Side-chain replacements in a nanobody designed against a Stenotrophomonas DUF7668 domain-containing protein

The target, a DUF7668 domain-containing protein from Stenotrophomonas, was represented by this sequence: MVRKDLHNETAVDDAFRPTLTWMADEIAAGRAPRASNVRLRTADTWDVIVDIVEDYGETLVSLPEAAWATSVSHWMGGHWHVLVDLYTAAEGQSDLVMDVSIAETEAGFEYILHLVYVP

The starting binder was a nanobody (VHH) with this sequence: EVQLVESGGGLVQPGGSLRLSCAASGFTFSNGVMSWVRQAPGKGLEWVATIYDVNNFTDYVDSVKGRFTISRDNAKKSLYLQMNSLRAEDTAVYYCAKGASLSLWRQSRGQGTLVTVSS

In silico complex, binder last:
């Protein structure tokens, strides 16, 4: 059971990590992460993310295990809000985060990509 | 230097309305993610609402959905919270904050504005 704590951030639950890793890999490859259980918040979300990543100017890479030591999850009363620290080839841990909402469904979880940005 | 100044709080009867304002300076407001959080006497910080500028998405804690509306005016570098149908349990100090994480809210928020909902 995934922890639901309104008042504390927690580590990102193991159940979320495979899908979040896949989403980060798609973004690093220049593809919008779309699947039956993964969508973008708005029609403009991907174009905005592309601009932000281009402006950032470093090459995104796959998430190492270390990403989970710093990434956080917060139960918002109806969904989890997750900020995943992204990594670049030049920097390791970058200033960029992948901002995702996660909701329970009958089939598991639905992931909504909000944005990639420097918080 | 990031500065956030909340205003608009006061005493209101149950069922009443208030509009909170937050004046922001010292950071790039137009690309930001901004939140309202609140703290009732003797309680921890509670998330109220978040607005994402670049894709114009808003999200709310369940207890305020349909009653509160978060908005922003980038030209004025201002964040707003329209609060309608106020209830006694909405009594709290309200803070505006940069970002979408609990750790950012604890570190980078204004001094707050008191809202008291009482007969």
């Amino acid at each position: 059971m995934v922890r639901k704590d309104l008042h504390n951030e927690t580590a990102v639950d193991d159940a979320f990590r495979p899908t979040l890793t896949w989403m980060a890999d798609e973004i690093a490859a220049g593809r919008a992460p779309r699947a039956s259980n993964v969508r973008l918040r708005t029609a403009d979300t991907w174009d905005v993310i592309v601009d932000i990543v281009e402006d950032y100017g470093e090459t995104l890479v796959s998430l190492p295990e270390a990403a989970w030591a710093t990434s956080v999850s917060h139960w918002m009363g109806g969904h989890w809000h997750v900020l995943v620290d992204l990594y670049t080839a030049a920097e390791g841990q970058s200033d960029l985060v992948m901002d995702v909402s996660i909701a329970e469904t009958e089939a598991g979880f639905e992931y909504i990509l909000h944005l990639v940005y420097v918080p | 230097e990031v500065q956030l100044v909340e205003s608009g709080g006061g005493l209101v009867q149950p069922g009443g309305s208030l509009r909170l304002s937050c004046a922001a300076s010292g950071f790039t407001f137009s690309n930001g993610v901004m939140s309202w959080v609140r703290q009732a006497p003797g309680k921890g910080l509670e998330w109220v609402a978040t607005i994402y500028d670049v894709n114009n998405f808003t999200d709310y804690v369940d207890s305020v959905k349909g009653r509160f509306t978060i908005s922003r005016d980038n030209a004025k570098k201002s964040l707003y919270l329209q609060m309608n149908s106020l209830r006694a349990e909405d009594t709290a100090v309200y803070y505006c904050a940069k970002g979408a994480s609990l750790s950012l809210w604890r570190q980078s928020r204004g001094q707050g504005t008191l809202v008291t909902v009482s007969s």

Residues are numbered sequentially along each chain, without an antibody numbering scheme. All structures and outcomes described here were computed, and none was measured.

The site spanned strands, loops and a helix of the target. In the starting model, the binder's CDR2 met target Asp99 and His114 through Tyr52, target Val48 and Leu115 through Val54, and target Arg41 and His114 through Phe57. Val33 of CDR1 rested against target Tyr117. CDR3 followed the target loop from His7 to Glu9 and also reached target His74, Met76 and His81, while framework Trp47 lay against target Met76 and His79. Each design below was made by replacing binder residues in the parent, meaning the best design up to that point, and was compared with it.

1. Val33Asp/Phe57His/Ala100Ile, spread over the three CDRs, gave a large predicted loss. In the parent, Val33 had touched target Tyr117, Phe57 had leaned on target Arg41 and His114, and the Ala100 backbone had hydrogen-bonded to target His81. The variant could not be placed reliably, so its contacts were unknown. Burying a carboxylate beside an aromatic ring may have been costly, but no single replacement could be blamed.

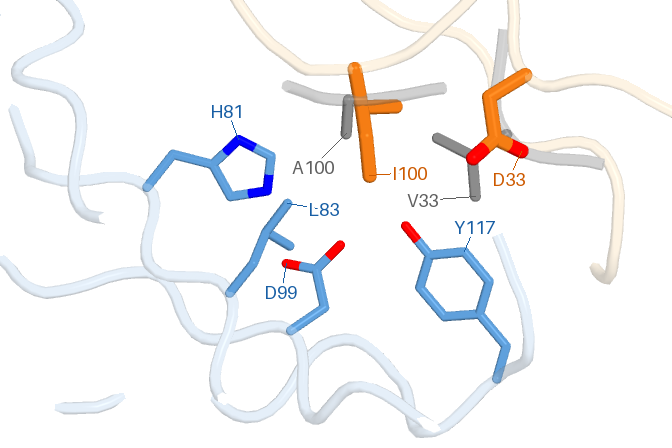
Ala100Ile and Val33Asp are shown with target His81, Leu83, Asp99 and Tyr117, with old side chains in gray, new ones in orange and target residues in blue. Each close-up shows one of several predicted models, with close polar atoms joined by dashes; the description keeps to bonds found in a majority of the models.

2. Val33Ile/Phe57Gln/Leu102Lys came out behind in the prediction. Ile33 kept the contact with target Tyr117, whereas Gln57 stayed on target Arg41 but exchanged His114 for Thr42. In CDR3, Leu102 had lain along target Asn8 and Glu9, while Lys102 lay against target Val72 and Leu83 and formed a salt bridge with Asp85. The binder shifted and lost hydrogen bonds to target His7, Glu9, His81 and His114, which the new ion pair apparently did not offset.

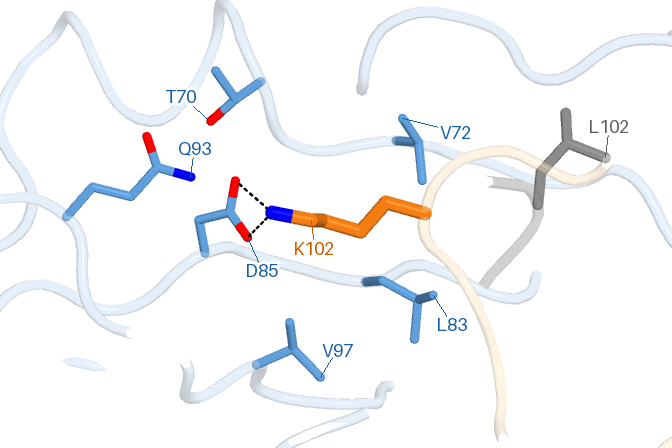
Leu102Lys is shown with target Val72, Leu83 and Asp85, the old binder overlaid on the new pose.

3. Val33Ala/Tyr52Arg/Ser101Arg was strongly disfavored by the calculation, and no dependable binding geometry emerged. The replacements shortened the side chain facing target Tyr117, removed the tyrosine that had hydrogen-bonded to target Asp99 and His114, and enlarged a CDR3 serine that had only grazed target Glu9 and Leu83. Arginine can pair with carboxylates, but having acidic neighbors was evidently not enough in this combination.

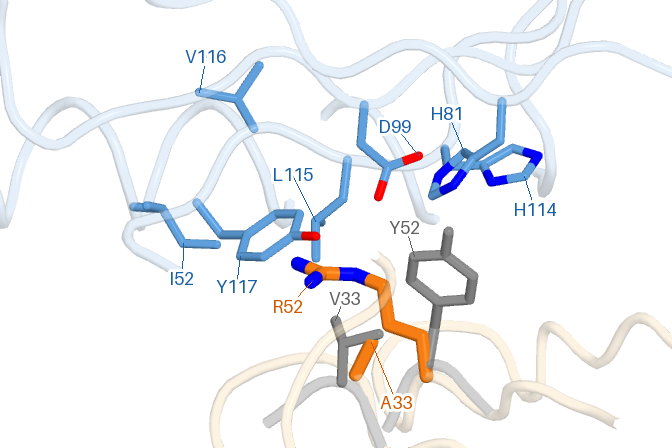
Tyr52Arg and Val33Ala are shown with target Asp99, His114 and Tyr117, the variant overlaid on the earlier pose.

4. Asn55Thr, in CDR2, produced a predicted gain. Asn55 had made only glancing contact with target Thr45 and His114, whereas Thr55 settled against Val48 on the target helix. The threonine methyl group plausibly suited this nonpolar neighbor, and the gain came despite the loss of the hydrogen bond from binder Tyr52 to target His114. This design became the parent.

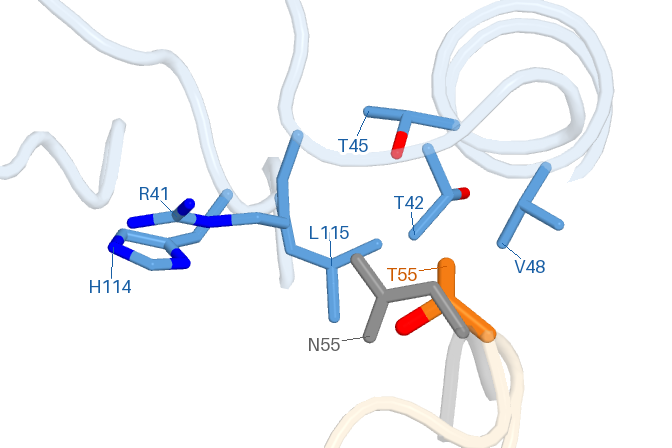
Asn55Thr is shown with target Thr45, Val48, His114 and Leu115.

5. With Thr55Glu/Ala100Gly/Ser103Gln, predicted affinity was far lower. In the parent, Thr55 had touched target Val48, the Ala100 backbone had bonded to target His81, and Ser103 had held target Glu9 through both backbone and side chain. The model gave no trustworthy arrangement for the variant. A charge beside the helix, a more flexible CDR3 and the missing serine hydroxyl were all possible causes that this design could not separate.

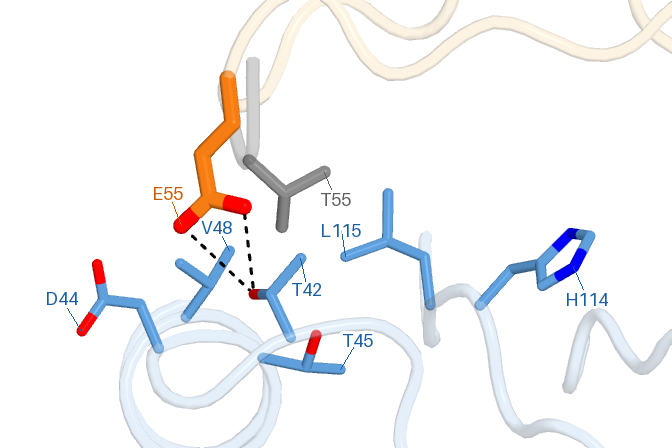
Thr55Glu is shown with target Asp44, Thr45, Val48 and Leu115.

6. Gly32His, in CDR1, was computed to be unfavorable. Neither residue made a persistent contact with the target, and binder Tyr52 even regained its hydrogen bond to target His114, so the contacts did not explain the result. Glycine may have allowed a loop conformation less accessible to histidine.

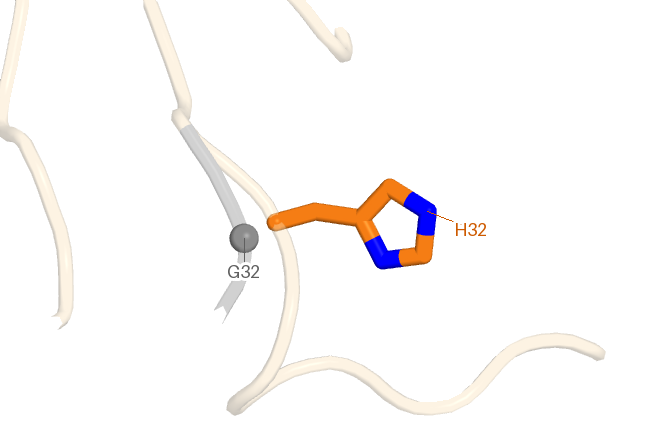
Gly32His is shown, with no target residue near enough to draw.

7. Phe57Trp left predicted affinity essentially unchanged, and the parent was retained. The indole lay against target Arg41 and His114 just as the phenyl ring had. The larger ring found no new partner, suggesting that extra aromatic surface had little to offer at this CDR2 position.

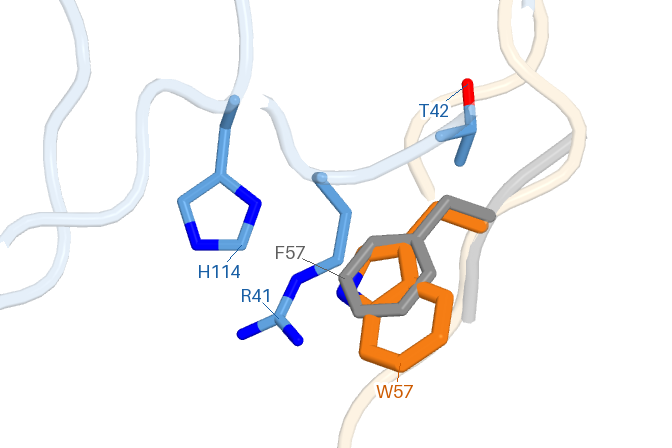
Phe57Trp is shown with target Arg41, Thr42 and His114.

8. Leu102Asp came out far behind in the prediction. In this parent, the CDR3 leucine had contacted target Asn8, Glu9 and His74. Aspartate preserved the backbone hydrogen bond to Glu9 but brought its own negative charge close to that carboxylate, making repulsion the likely cause. Elsewhere, binder Thr55 lost touch with target Val48, while binder Asp59 gained a hydrogen bond to target His79.

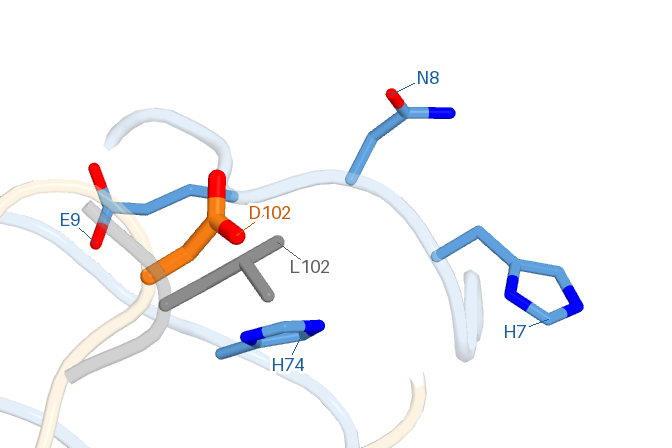
Leu102Asp is shown with target His7, Asn8, Glu9 and His74.

9. Val54Leu was favored by the calculation and carried forward. In CDR2, valine had touched target Val48 and Leu115. Leucine kept Val48 and reached Ile52, about one turn along the target helix, in place of Leu115. The longer aliphatic side chain probably fitted this nonpolar helix face better in the context of this parent.

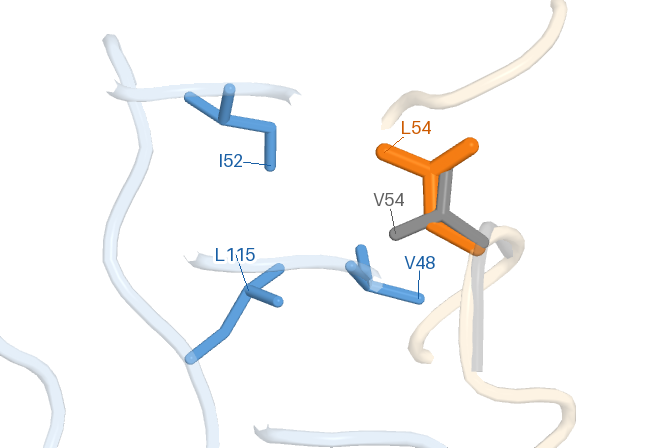
Val54Leu is shown with target Val48, Ile52 and Leu115.

10. Thr55Glu, now made alone, caused a large predicted loss. Threonine had nestled against target Thr45 and Val48, but glutamate found no stable partner, and new contacts from binder Tyr52 and Asp59 to target His114 did not compensate. A long, charged side chain appeared poorly suited to this partly nonpolar spot near target Asp44. The same replacement may therefore have contributed to the loss in design 5.

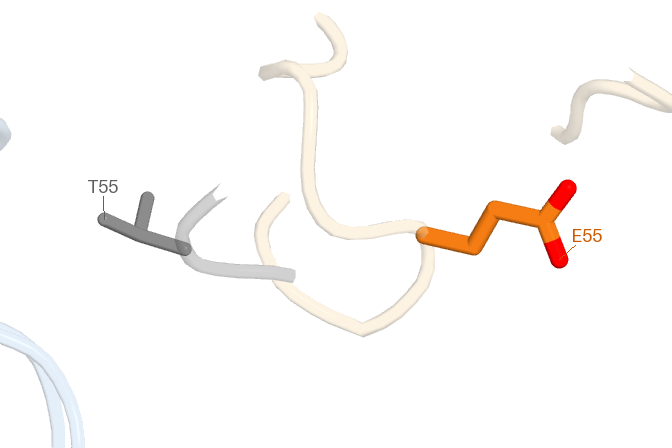
Thr55Glu is shown with the old binder overlaid on the new pose and no target residue near enough to draw.

11. Leu102Ser came out level with the parent in the prediction and was not kept. Serine gave up leucine's packing against target Asn8, Glu9 and His74, but retained the backbone hydrogen bond to Glu9 and added one from its hydroxyl. The framework gained contacts with target His7, while binder Ala100 and Ser103 lost their backbone bonds to target His81 and Glu9, respectively. Set beside design 8, this suggested that aspartate's charge had mattered more than the removal of leucine.

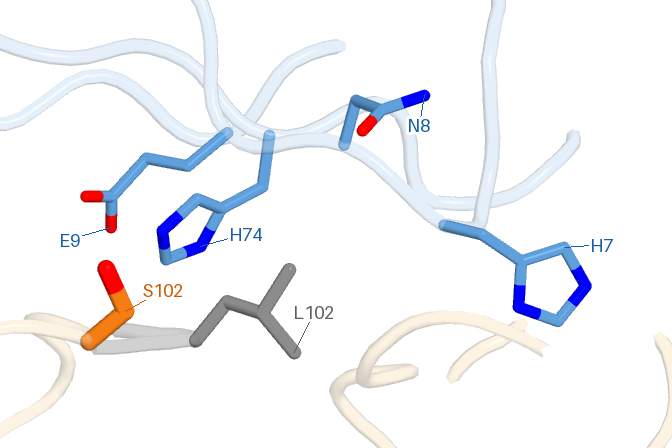
Leu102Ser is shown with target His7, Asn8, Glu9 and His74.

12. For Asp53Phe/Thr55Asn/Phe57Ile, all in CDR2, predicted affinity was higher, and the three replacements passed into the parent. Position 53 had no lasting target contact before or after, and Ile57 kept phenylalanine's partners, target Arg41 and His114. The restored Asn55 now lay against target Val48 and Leu115 and hydrogen-bonded to Thr45 and the His114 backbone. Binder Tyr52 gained contacts with target His114 and Tyr117, and the binder's Thr58 backbone bonded to target Arg41, although Leu54 left target Val48 and the Ser103 side chain released target Glu9. The loop seemed to have seated differently, with no one replacement separable as the cause. Comparison with design 4 suggested that the value of asparagine depended on its neighbors.

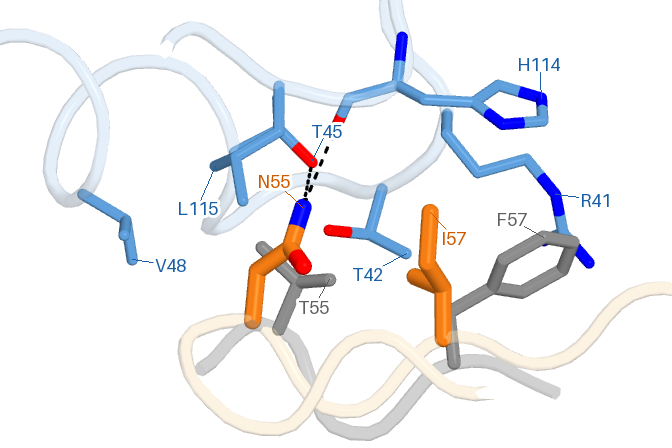
Thr55Asn and Phe57Ile are shown with target Arg41, Thr45, Val48, His114 and Leu115.

13. Leu54Phe was computed to be about neutral, so leucine stayed. Where leucine had touched only target Ile52, the ring also covered Val48 and Leu115. However, binder Asn55 lost its hydrogen bond to target Thr45 and its contact with Val48, so the broader packing may have come at a neighbor's expense. In the framework, Trp47 traded target His79 for His74.

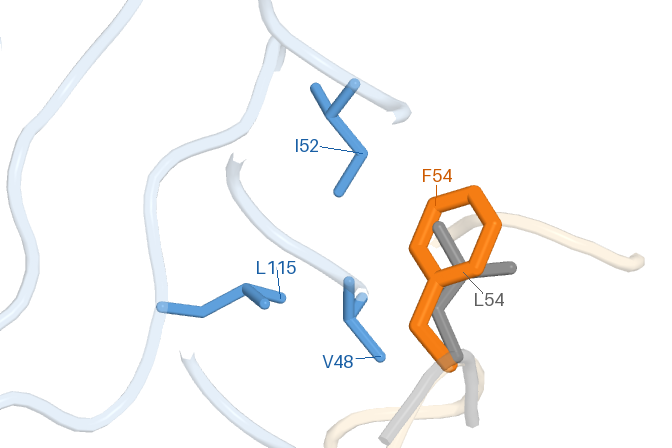
Leu54Phe is shown with target Val48, Ile52 and Leu115.

14. Leu54Val/Ile57Leu/Ser103Gln was neither favored nor disfavored by the calculation, and the parent stood. Valine contacted target Val48 and Leu115 instead of Ile52, Leu57 kept target Arg41 but swapped His114 for Thr42, and Gln103 only brushed target Glu9, losing serine's backbone bond. The binder shifted, loosening Asn55 from the helix while gaining contacts with target His7, His74 and His81. These changes appeared roughly to cancel.

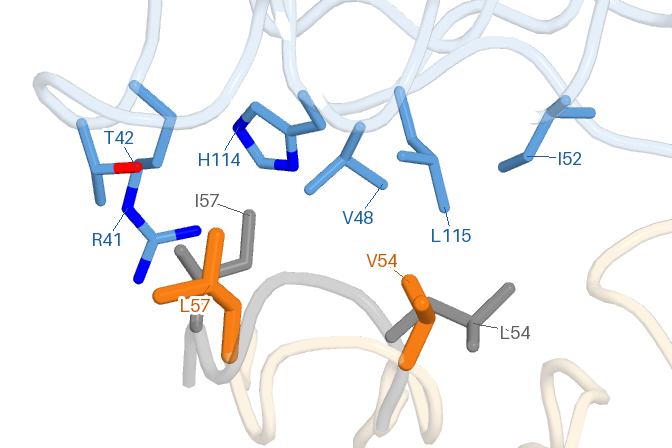
Ile57Leu and Leu54Val are shown with target Arg41, Thr42, Val48, Ile52, His114 and Leu115.

15. Leu54Trp brought no appreciable predicted gain or loss and was not adopted. The indole extended beyond target Ile52 to Val48, Leu115 and Tyr117, while binder Asn55 lost its contact with target Val48 and its hydrogen bonds to Thr45 and the His114 backbone. As with phenylalanine, a large ring at position 54 seemed to compete with the adjacent asparagine for the same surface.

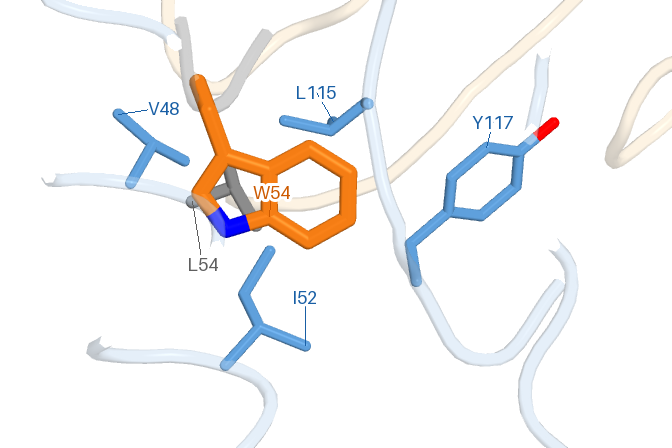
Leu54Trp is shown with target Val48, Ile52, Leu115 and Tyr117.

16. Gln107Glu, in CDR3, came out ahead in the prediction and became the parent. Neither side chain engaged the target consistently. Elsewhere, framework Lys43 met target His7, Trp47 left target His79 to pack and hydrogen-bond with His74, and binder Asp59 lost a salt bridge to target Arg41 and a hydrogen bond to His114. These mixed changes gave no clear explanation, and the effect was presumably indirect.

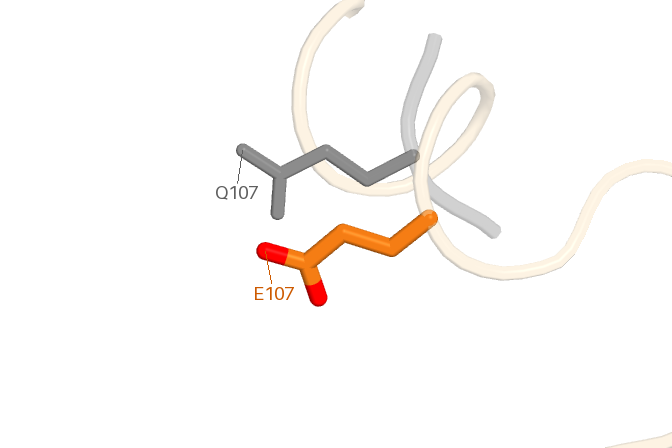
Gln107Glu is shown with the old binder overlaid on the new pose and no target residue near enough to draw.

17. Val33Phe/Ile57Ser/Asp59Gln was computed to be strongly unfavorable. Phe33 still met target Tyr117, and Ser57 stayed on target Arg41 but replaced packing against His114 with a hydrogen bond. In CDR2, Gln59 kept aspartate's contacts with target His79 and His114 and added hydrogen bonds to target Ser101 and His114. The binder shifted, and the framework contacts just gained by Lys43 and Trp47 disappeared. Added bulk at position 33 or lost nonpolar surface at 57 may have outweighed the new hydrogen bonds, though neither was tested alone.

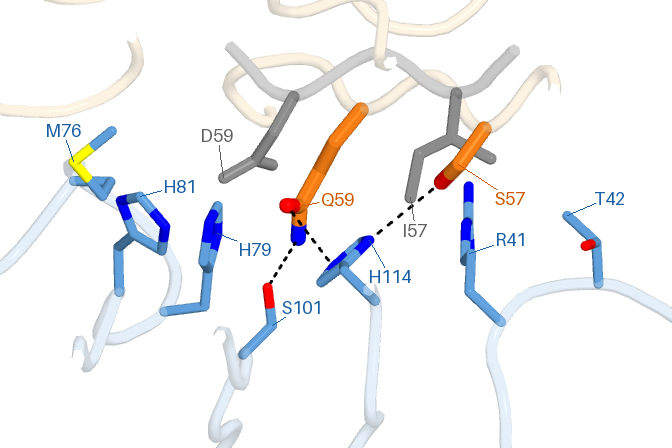
Asp59Gln and Ile57Ser are shown with target Arg41, His79, Ser101 and His114.

The best design overall was design 16, which came out far ahead of the start in the prediction. It differed from the start by Asp53Phe/Val54Leu/Phe57Ile/Gln107Glu, position 55 having returned to asparagine, and its interface was modelled with confidence.

Its sequence was: EVQLVESGGGLVQPGGSLRLSCAASGFTFSNGVMSWVRQAPGKGLEWVATIYFLNNITDYVDSVKGRFTISRDNAKKSLYLQMNSLRAEDTAVYYCAKGASLSLWRESRGQGTLVTVSS

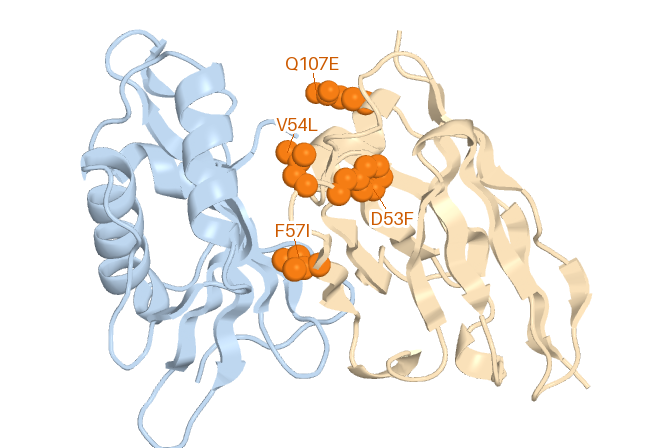
The whole final complex is shown with the target in pale blue, the binder in pale orange and the side chains that differ from the start as orange spheres.

Taken together, the predictions favored a binder whose CDR2 bridged the target's helix and strands. In the final model, binder Tyr52 hydrogen-bonded to target His81, Asp99 and His114 and lay against Leu115 and Tyr117, a role suited to a polar aromatic residue, although it was never varied alone. Position 54 did well with leucine reaching target Ile52, and aromatic rings brought no further benefit. Position 55 suited a compact, neutral, polar residue beside target Thr45 and Val48, either threonine or asparagine according to its neighbors. Position 57 accepted aliphatic or aromatic side chains against target Arg41 and His114.

Around this core, the favored design kept Val33 against target Tyr117, framework Trp47 against target His74 and Met76, Asp59 on target His79, and the backbone of residue 102 bonded to target Glu9, a position where serine had served about as well as leucine. Away from direct contact, the calculation preferred glycine to histidine at binder position 32 and glutamate to glutamine at 107. It argued most clearly against acidic side chains at binder positions 55 and 102, and it disfavored every combination that altered Val33, without isolating that residue. Added salt bridges, hydrogen bonds or bulk did not reliably raise predicted affinity when existing contacts were lost in exchange.